# Mutating an antibody Fv against ErpA

The target is the iron-sulfur cluster insertion protein ErpA.

Target sequence: MFDVVFTEKAISKVKSLMPQNGKQAYLRVYVAGGGCGGFKYGMTFDEKVDVLNDFQLEKGGVKIVVDRESAAYIEGTEIDYVDSLQGSGFTFSNPNAKSTCSCGQSFSA

Starting design, numbered sequentially along each chain: VH: QVQLVQSGAEVKKPGSSVKVSCKTSGGSFKILNYNWVRQAPGQGPEWMGRVFPAFDDKNYAQKFQGRITITADKSTSTAYMELSSLTSEDTAIYYCARPRSPTDPFAFAYWGQGTLVTVSS VL: QSVLTQPPSASGTPGQRVTISCSGSSSNIVGNDVNWYQHLPGTAPKLLMSSDDERPSGVPARFSGSKSGTSASLAISGLRSEDEADYYCASAYRSLFTAVFGGGTKLTVL

Predicted starting complex, target first:
Amino acid sequence: MFDVVFTEKAISKVKSLMPQNGKQAYLRVYVAGGGCGGFKYGMTFDEKVDVLNDFQLEKGGVKIVVDRESAAYIEGTEIDYVDSLQGSGFTFSNPNAKSTCSCGQSFSA
Amino acid sequence: QVQLVQSGAEVKKPGSSVKVSCKTSGGSFKILNYNWVRQAPGQGPEWMGRVFPAFDDKNYAQKFQGRITITADKSTSTAYMELSSLTSEDTAIYYCARPRSPTDPFAFAYWGQGTLVTVSS
Amino acid sequence: QSVLTQPPSASGTPGQRVTISCSGSSSNIVGNDVNWYQHLPGTAPKLLMSSDDERPSGVPARFSGSKSGTSASLAISGLRSEDEADYYCASAYRSLFTAVFGGGTKLTVL
């Protein structure tokens, strides 16, 4: 039902960074205030899952968690990874955002 | 052996900016959360924000939104915190801190030595 | 603004057991680990307790932590004069992925 799209490049990059320290690592994807458009996407690693408040997904062997409040903003977002000589990073393409900043990491709702 | 070494003390005038550095060793810099915490005289610690270098993921405490920028330089394993529009209320010791593991972002097991920033006219 | 409330002070005599409380909410303490820090003047805070009740290497066994509902507690048994310090609880607001500290408790050893 709830879904977020990761490109193969994005999943491959996440997997290359996954901690190998014996704890289950989750990729936490979330939305917070404070971007240039008022909201920002975020990603980090986490070992906690709130079974009542988190959606859980698995993409290419990576376990992903998104809290219900963030999920309302993130549904259908495509996450990609760009790697170039001028710079690299993750990008977010959200079909439900009213606008996005040029970097693709901030949006308005 | 994890080490976080911060830049030296600074004296600043009101209205200016300060940028504090935190050079790290003894870990996988890009997959650890680097946090900034300050403590003003007579006050408890105050979390300011964080950066996760691998994803360039950042959050700031609402109090500092608009005046704080936290960055990471992966090539030098150094985190930075810049605070602008300083007032005397920003006089504090500023600490960088990191958690014990990549998946536990808020158990700050390692701290820098602290950087005193004094804002006075 | 602190969302974690601690008593501003606590005291005890050597050998006694003292507890320090930390009151929060369902959005930080219930859904997150509570960590405790010891803060001695002139030094950085030291992680004293993690994950509610886990003691980092090098922390004496007389320190223990617990959590119940929206509250957490730090207990110090066999109180010693060197335990005189400030004690801070900390937790997170998971939906914003931010951290918060309690206001602190100054522990006096009489």

All structures and effects on binding here are computer predictions, not measurements.

## Round 1: heavy D57->T and P102->I

Q: Heavy D57 (CDR-H2) forms a salt bridge with target K40 and hydrogen-bonds to target Y30 and the M43 backbone. Heavy P102 (CDR-H3) rests against target P19. Would you expect D57->T with P102->I to destabilise the complex?

A: Yes, it is predicted to be greatly destabilised, with no reliable placement of the binder. Losing aspartate's charge may matter, but the two mutations cannot be separated.

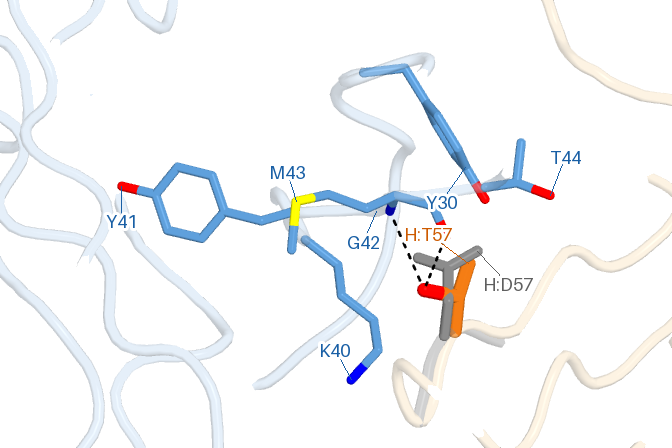
Heavy D57->T near target Y30, K40 and M43, with the old side chain gray, the new one orange and target residues blue. These views use one predicted model apiece and draw its polar contacts as dashes; the description keeps to bonds found in a majority of the models.

## Round 2: heavy R50->Q

Q: Heavy R50 (CDR-H2) hydrogen-bonds to target Y30. After R50->Q, does the binder attach better?

A: No, it is predicted to attach far less well. Glutamine makes no lasting target contact, and packing is lost between heavy N59 and target Y30, heavy D57 and target M43, and heavy K30 and target L17. The longer arginine may support the surrounding contacts.

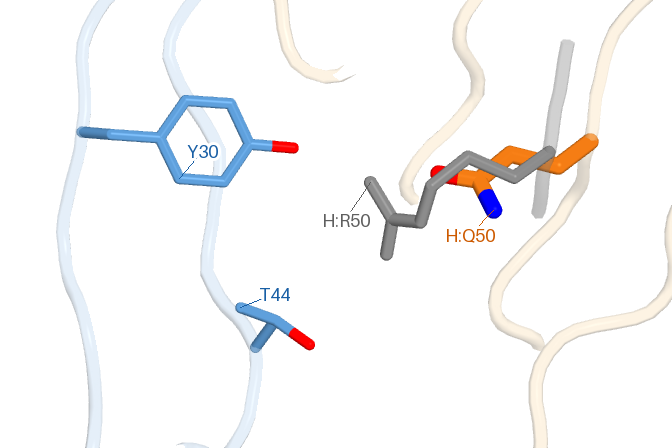
Heavy R50->Q near target Y30 and T44.

## Round 3: light R94->Q

Q: Light R94 (CDR-L3) forms a salt bridge with target D46, lies against target K48 and sits near the positive target R28. Is R94->Q favourable for binding?

A: No, it is predicted to be very unfavourable, and the binding arrangement becomes uncertain. The salt bridge probably outweighs any repulsion from target R28.

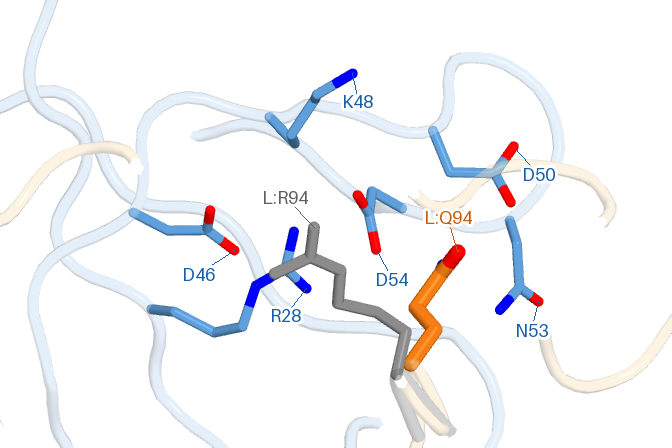
Light R94->Q, overlaid on the earlier design's pose, near target R28, D46 and K48.

## Round 4: light R94->L

Q: Light R94->L puts a hydrophobic side chain in place of target D46's partner. What is the consequence for binding?

A: Much reduced binding is predicted, with no dependable pose. Leucine likely suits this charged patch poorly.

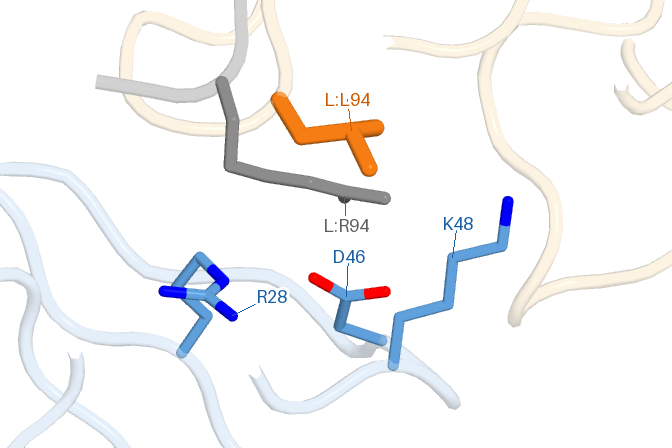
Light R94->L near target R28, D46 and K48.

## Round 5: heavy D57->E and light R94->S

Q: Heavy D57 pairs with target K40, and light R94 with target D46. Which way does affinity move with D57->E and R94->S together?

A: Sharply downward, the prediction says, and the pose is unresolved. Losing the arginine could explain this alone, so the effect of the longer glutamate is unknown.

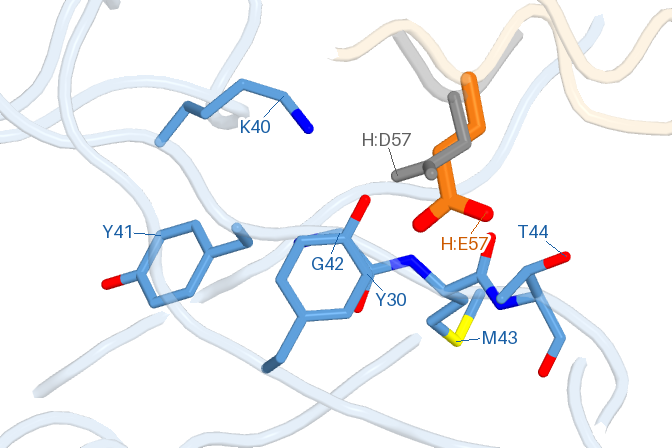
Heavy D57->E, overlaid on the earlier design's pose, near target Y30, K40 and M43.

## Round 6: heavy T103->S

Q: Heavy T103 (CDR-H3) nestles against target A25, D46 and E47, hydrogen-bonding to E47 through both side chain and backbone. Would the binder bind better or worse after T103->S?

A: Far worse, as modelled. Serine keeps only the backbone bond and packing with target E47, and heavy K30 leaves target L17. Threonine's methyl group probably adds packing and orients the hydroxyl.

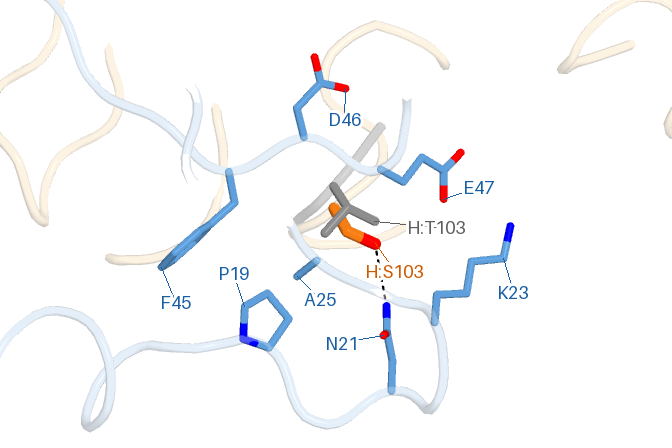
Heavy T103->S near target A25, D46 and E47.

## Round 7: light R94->I

Q: Would you expect light R94->I, a branched replacement for the arginine beside target D46 and K48, to destabilise the complex?

A: Yes, severe destabilisation is predicted, and no trustworthy pose emerges. Like leucine, isoleucine offers the target's aspartate no countercharge, which is the likely problem.

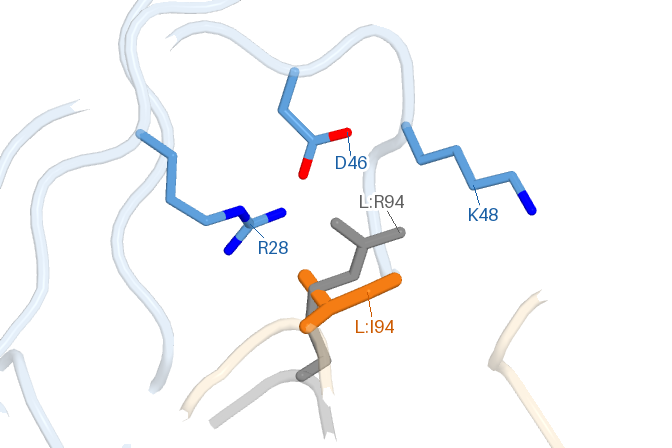
Light R94->I near target R28, D46 and K48.

## Round 8: light R94->W

Q: Light R94->W brings a large aromatic ring to where arginine meets target D46 and K48. Does the binder attach better?

A: No, predicted attachment is far poorer, and the binder's position is uncertain. Bulk apparently cannot replace charge.

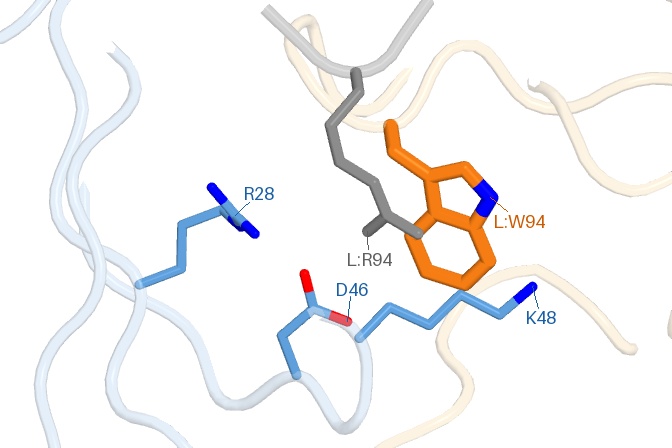
Light R94->W near target R28, D46 and K48.

## Round 9: light R94->G

Q: Is light R94->G, which removes the side chain touching target D46 and K48, favourable for binding?

A: No, it is computed to be highly unfavourable, without a settled pose. Small, large, polar and hydrophobic replacements all fare alike, suggesting a need for arginine's charge and reach.

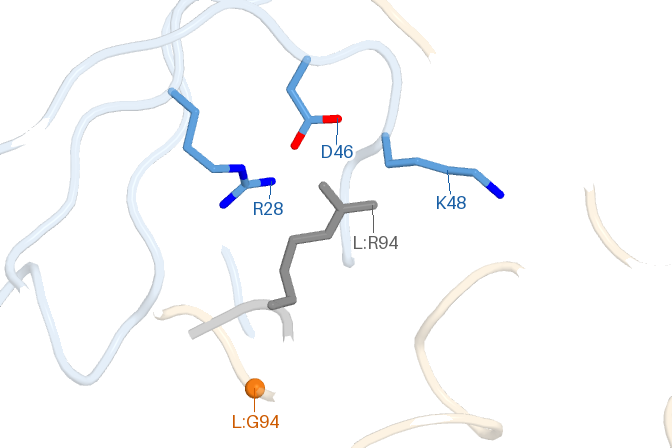
Light R94->G, overlaid on the earlier design's pose, near target R28, D46 and K48.

## Round 10: light S95->D

Q: Light S95 (CDR-L3) only grazes target V31, D67 and S70. What does S95->D do to binding?

A: Predicted binding is greatly reduced, and the model cannot place the binder reliably. The new negative charge may repel target D67 and E69.

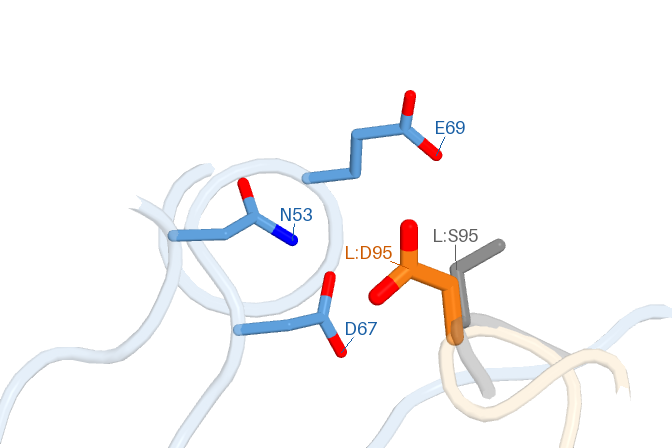
Light S95->D near target N53, D67 and E69.

## Round 11: heavy F52->L

Q: Heavy F52 (CDR-H2) leans against target F45, on a strand. Which way does affinity move with F52->L?

A: Upward, by prediction, making this the best design so far. Leucine contacts target T44, while heavy I31 now reaches target F45. The smaller side chain may let these hydrophobic groups fit more closely, although heavy N59 loses its packing with target Y30, and heavy T103 its backbone bond to target E47.

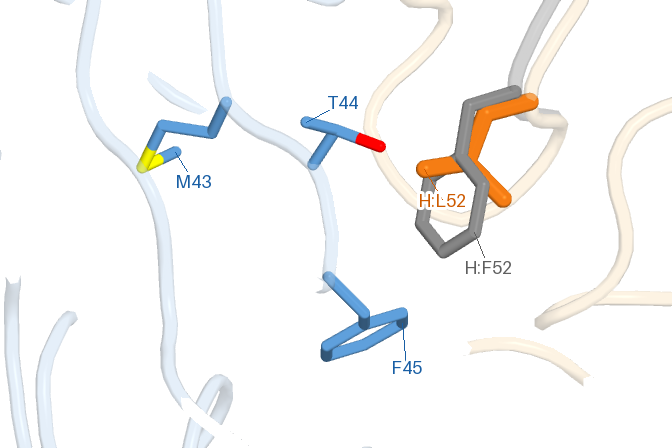
Heavy F52->L near target M43, T44 and F45.

## Round 12: heavy D56->A and P99->G

Q: Neither heavy D56 (CDR-H2) nor heavy P99 (CDR-H3) touches the target consistently. With F52->L retained, would the binder hold the target more tightly or less after D56->A and P99->G?

A: More tightly, as modelled, and both mutations join the best design so far. Neither new residue makes a lasting contact, but heavy P102 and T103 now meet target F45. Heavy T103 leaves target A25, and heavy D104 no longer sits near the like-charged target E47. CDR-H3 may settle differently, though neither mutation can be credited alone.

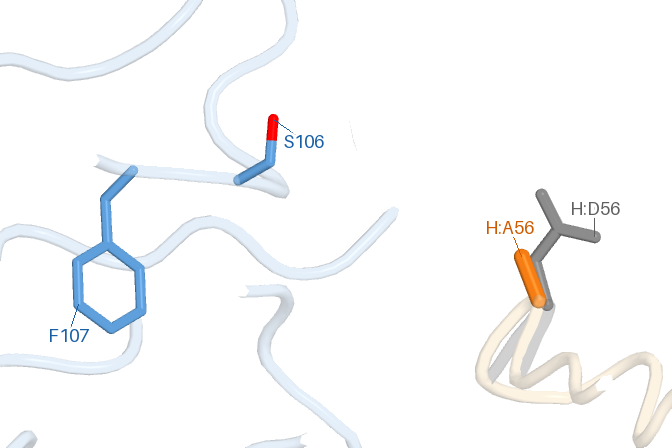
Heavy D56->A near target S106 and F107.

## Round 13: heavy Y34->I

Q: Heavy Y34 (CDR-H1) has no persistent target contact. Would you expect Y34->I to destabilise the complex?

A: Yes, destabilisation is predicted, so the mutation is dropped. Isoleucine also stays clear of the target. Heavy D57 loses packing with target M43 and heavy P102 with target F45, while heavy T103 regains target A25 and heavy D104 approaches target E47 again. Tyrosine may support the binding loops from within.

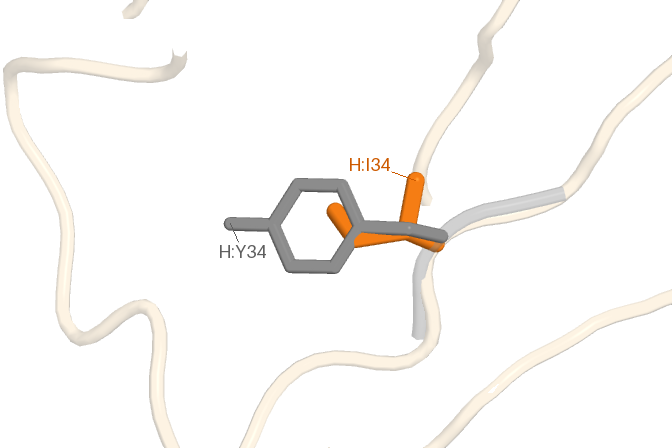
Heavy Y34->I, with no target residue close enough to draw.

## Round 14: heavy I31->L and L52->V

Q: Heavy I31 (CDR-H1) touches target L17 and F45, and heavy L52 touches target T44. After I31->L and L52->V, does the binder attach better?

A: No, it is predicted to attach much less well. Heavy L31 keeps only target L17, and heavy V52 scarcely reaches target T44. Heavy P102 also leaves target F45, and heavy D57 loses packing with target M43. Side-chain shape probably matters here, but either mutation could be responsible.

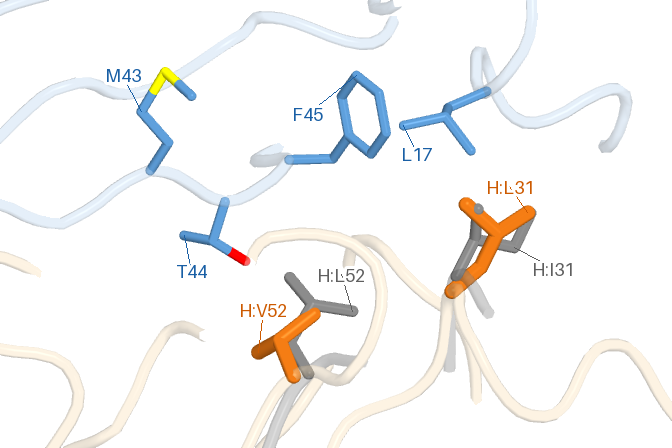
Heavy I31->L and L52->V near target L17, T44 and F45.

## Round 15: heavy K58->I

Q: Heavy K58 (CDR-H2) hydrogen-bonds to target K40 through its own backbone. Is K58->I favourable for binding?

A: It is predicted to be about neutral and is not kept. The backbone bond survives, probably explaining the tolerance. Heavy N59 gains a hydrogen bond to target K40, while heavy R50 loses its bond to target Y30 and heavy P102 leaves target F45.

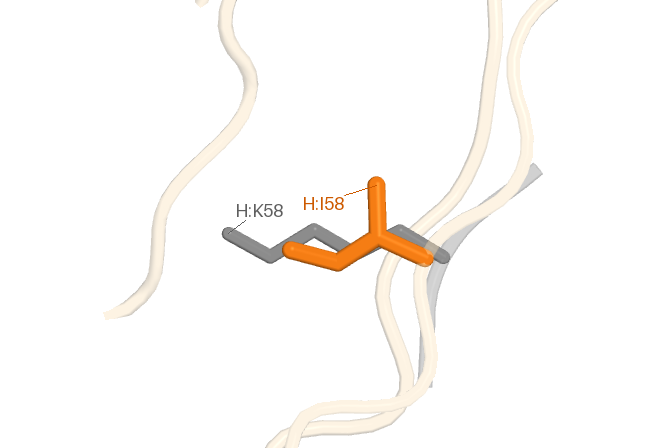
Heavy K58->I, with no target residue close enough to draw.

## Round 16: heavy D57->Y

Q: Heavy D57 links target Y30, K40 and M43. What is the consequence of D57->Y for binding?

A: Greatly reduced binding is predicted. The binder shifts, with tyrosine lying against target G42 and F92 and hydrogen-bonding to the target F90 backbone. Despite new contacts with target P19 and T44, CDR-H3 leaves target F45 and light D33 loses its salt bridge to target K48. Tyrosine likely cannot reproduce the compact aspartate's polar network.

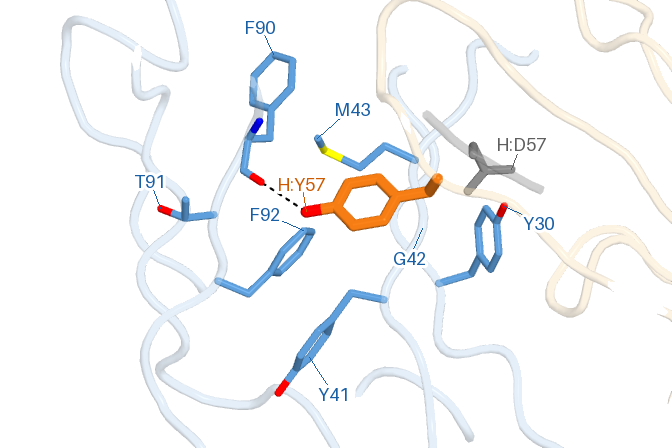
Heavy D57->Y near target Y30, G42, F90 and F92.

## The final design

The overall best comes from round 12 and carries heavy F52->L, D56->A and P99->G. It is predicted to bind far better than the starting design, with a confidently modelled interface.

Final sequence: VH: QVQLVQSGAEVKKPGSSVKVSCKTSGGSFKILNYNWVRQAPGQGPEWMGRVLPAFADKNYAQKFQGRITITADKSTSTAYMELSSLTSEDTAIYYCARGRSPTDPFAFAYWGQGTLVTVSS VL: QSVLTQPPSASGTPGQRVTISCSGSSSNIVGNDVNWYQHLPGTAPKLLMSSDDERPSGVPARFSGSKSGTSASLAISGLRSEDEADYYCASAYRSLFTAVFGGGTKLTVL

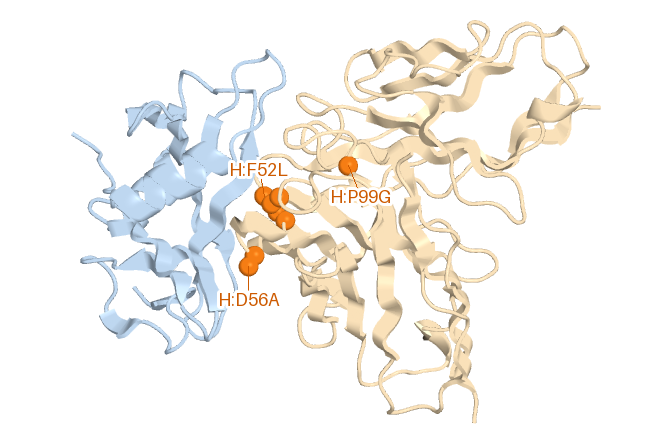
The final complex, with the target pale blue, the binder pale orange and side chains that differ from the start as orange spheres.

## What ErpA wants from a binder

The predictions favor hydrophobic packing flanked by matched charges. Heavy F55, never mutated here, lies among target L17, L27, M43, T44, F45 and F90. Heavy I31, P102 and T103 gather around target F45, and leucine is preferred over phenylalanine at heavy 52. Light F97, also untested, covers target R28, Y30 and T44.

Among the polar positions, they favor arginine at light 94 for target D46, aspartate at heavy 57 for target Y30, K40 and M43, arginine at heavy 50 beside target Y30, and threonine at heavy 103 for target E47. Light D33 adds a salt bridge to target K48. Away from direct contact, they favor heavy A56 and G99 as a pair, and keeping heavy Y34. Heavy 58 tolerates isoleucine.

They argue against neutralising light 94, putting aspartate at light 95, placing a bulky ring at heavy 57, shortening heavy R50 or T103, and combining leucine at heavy 31 with valine at heavy 52.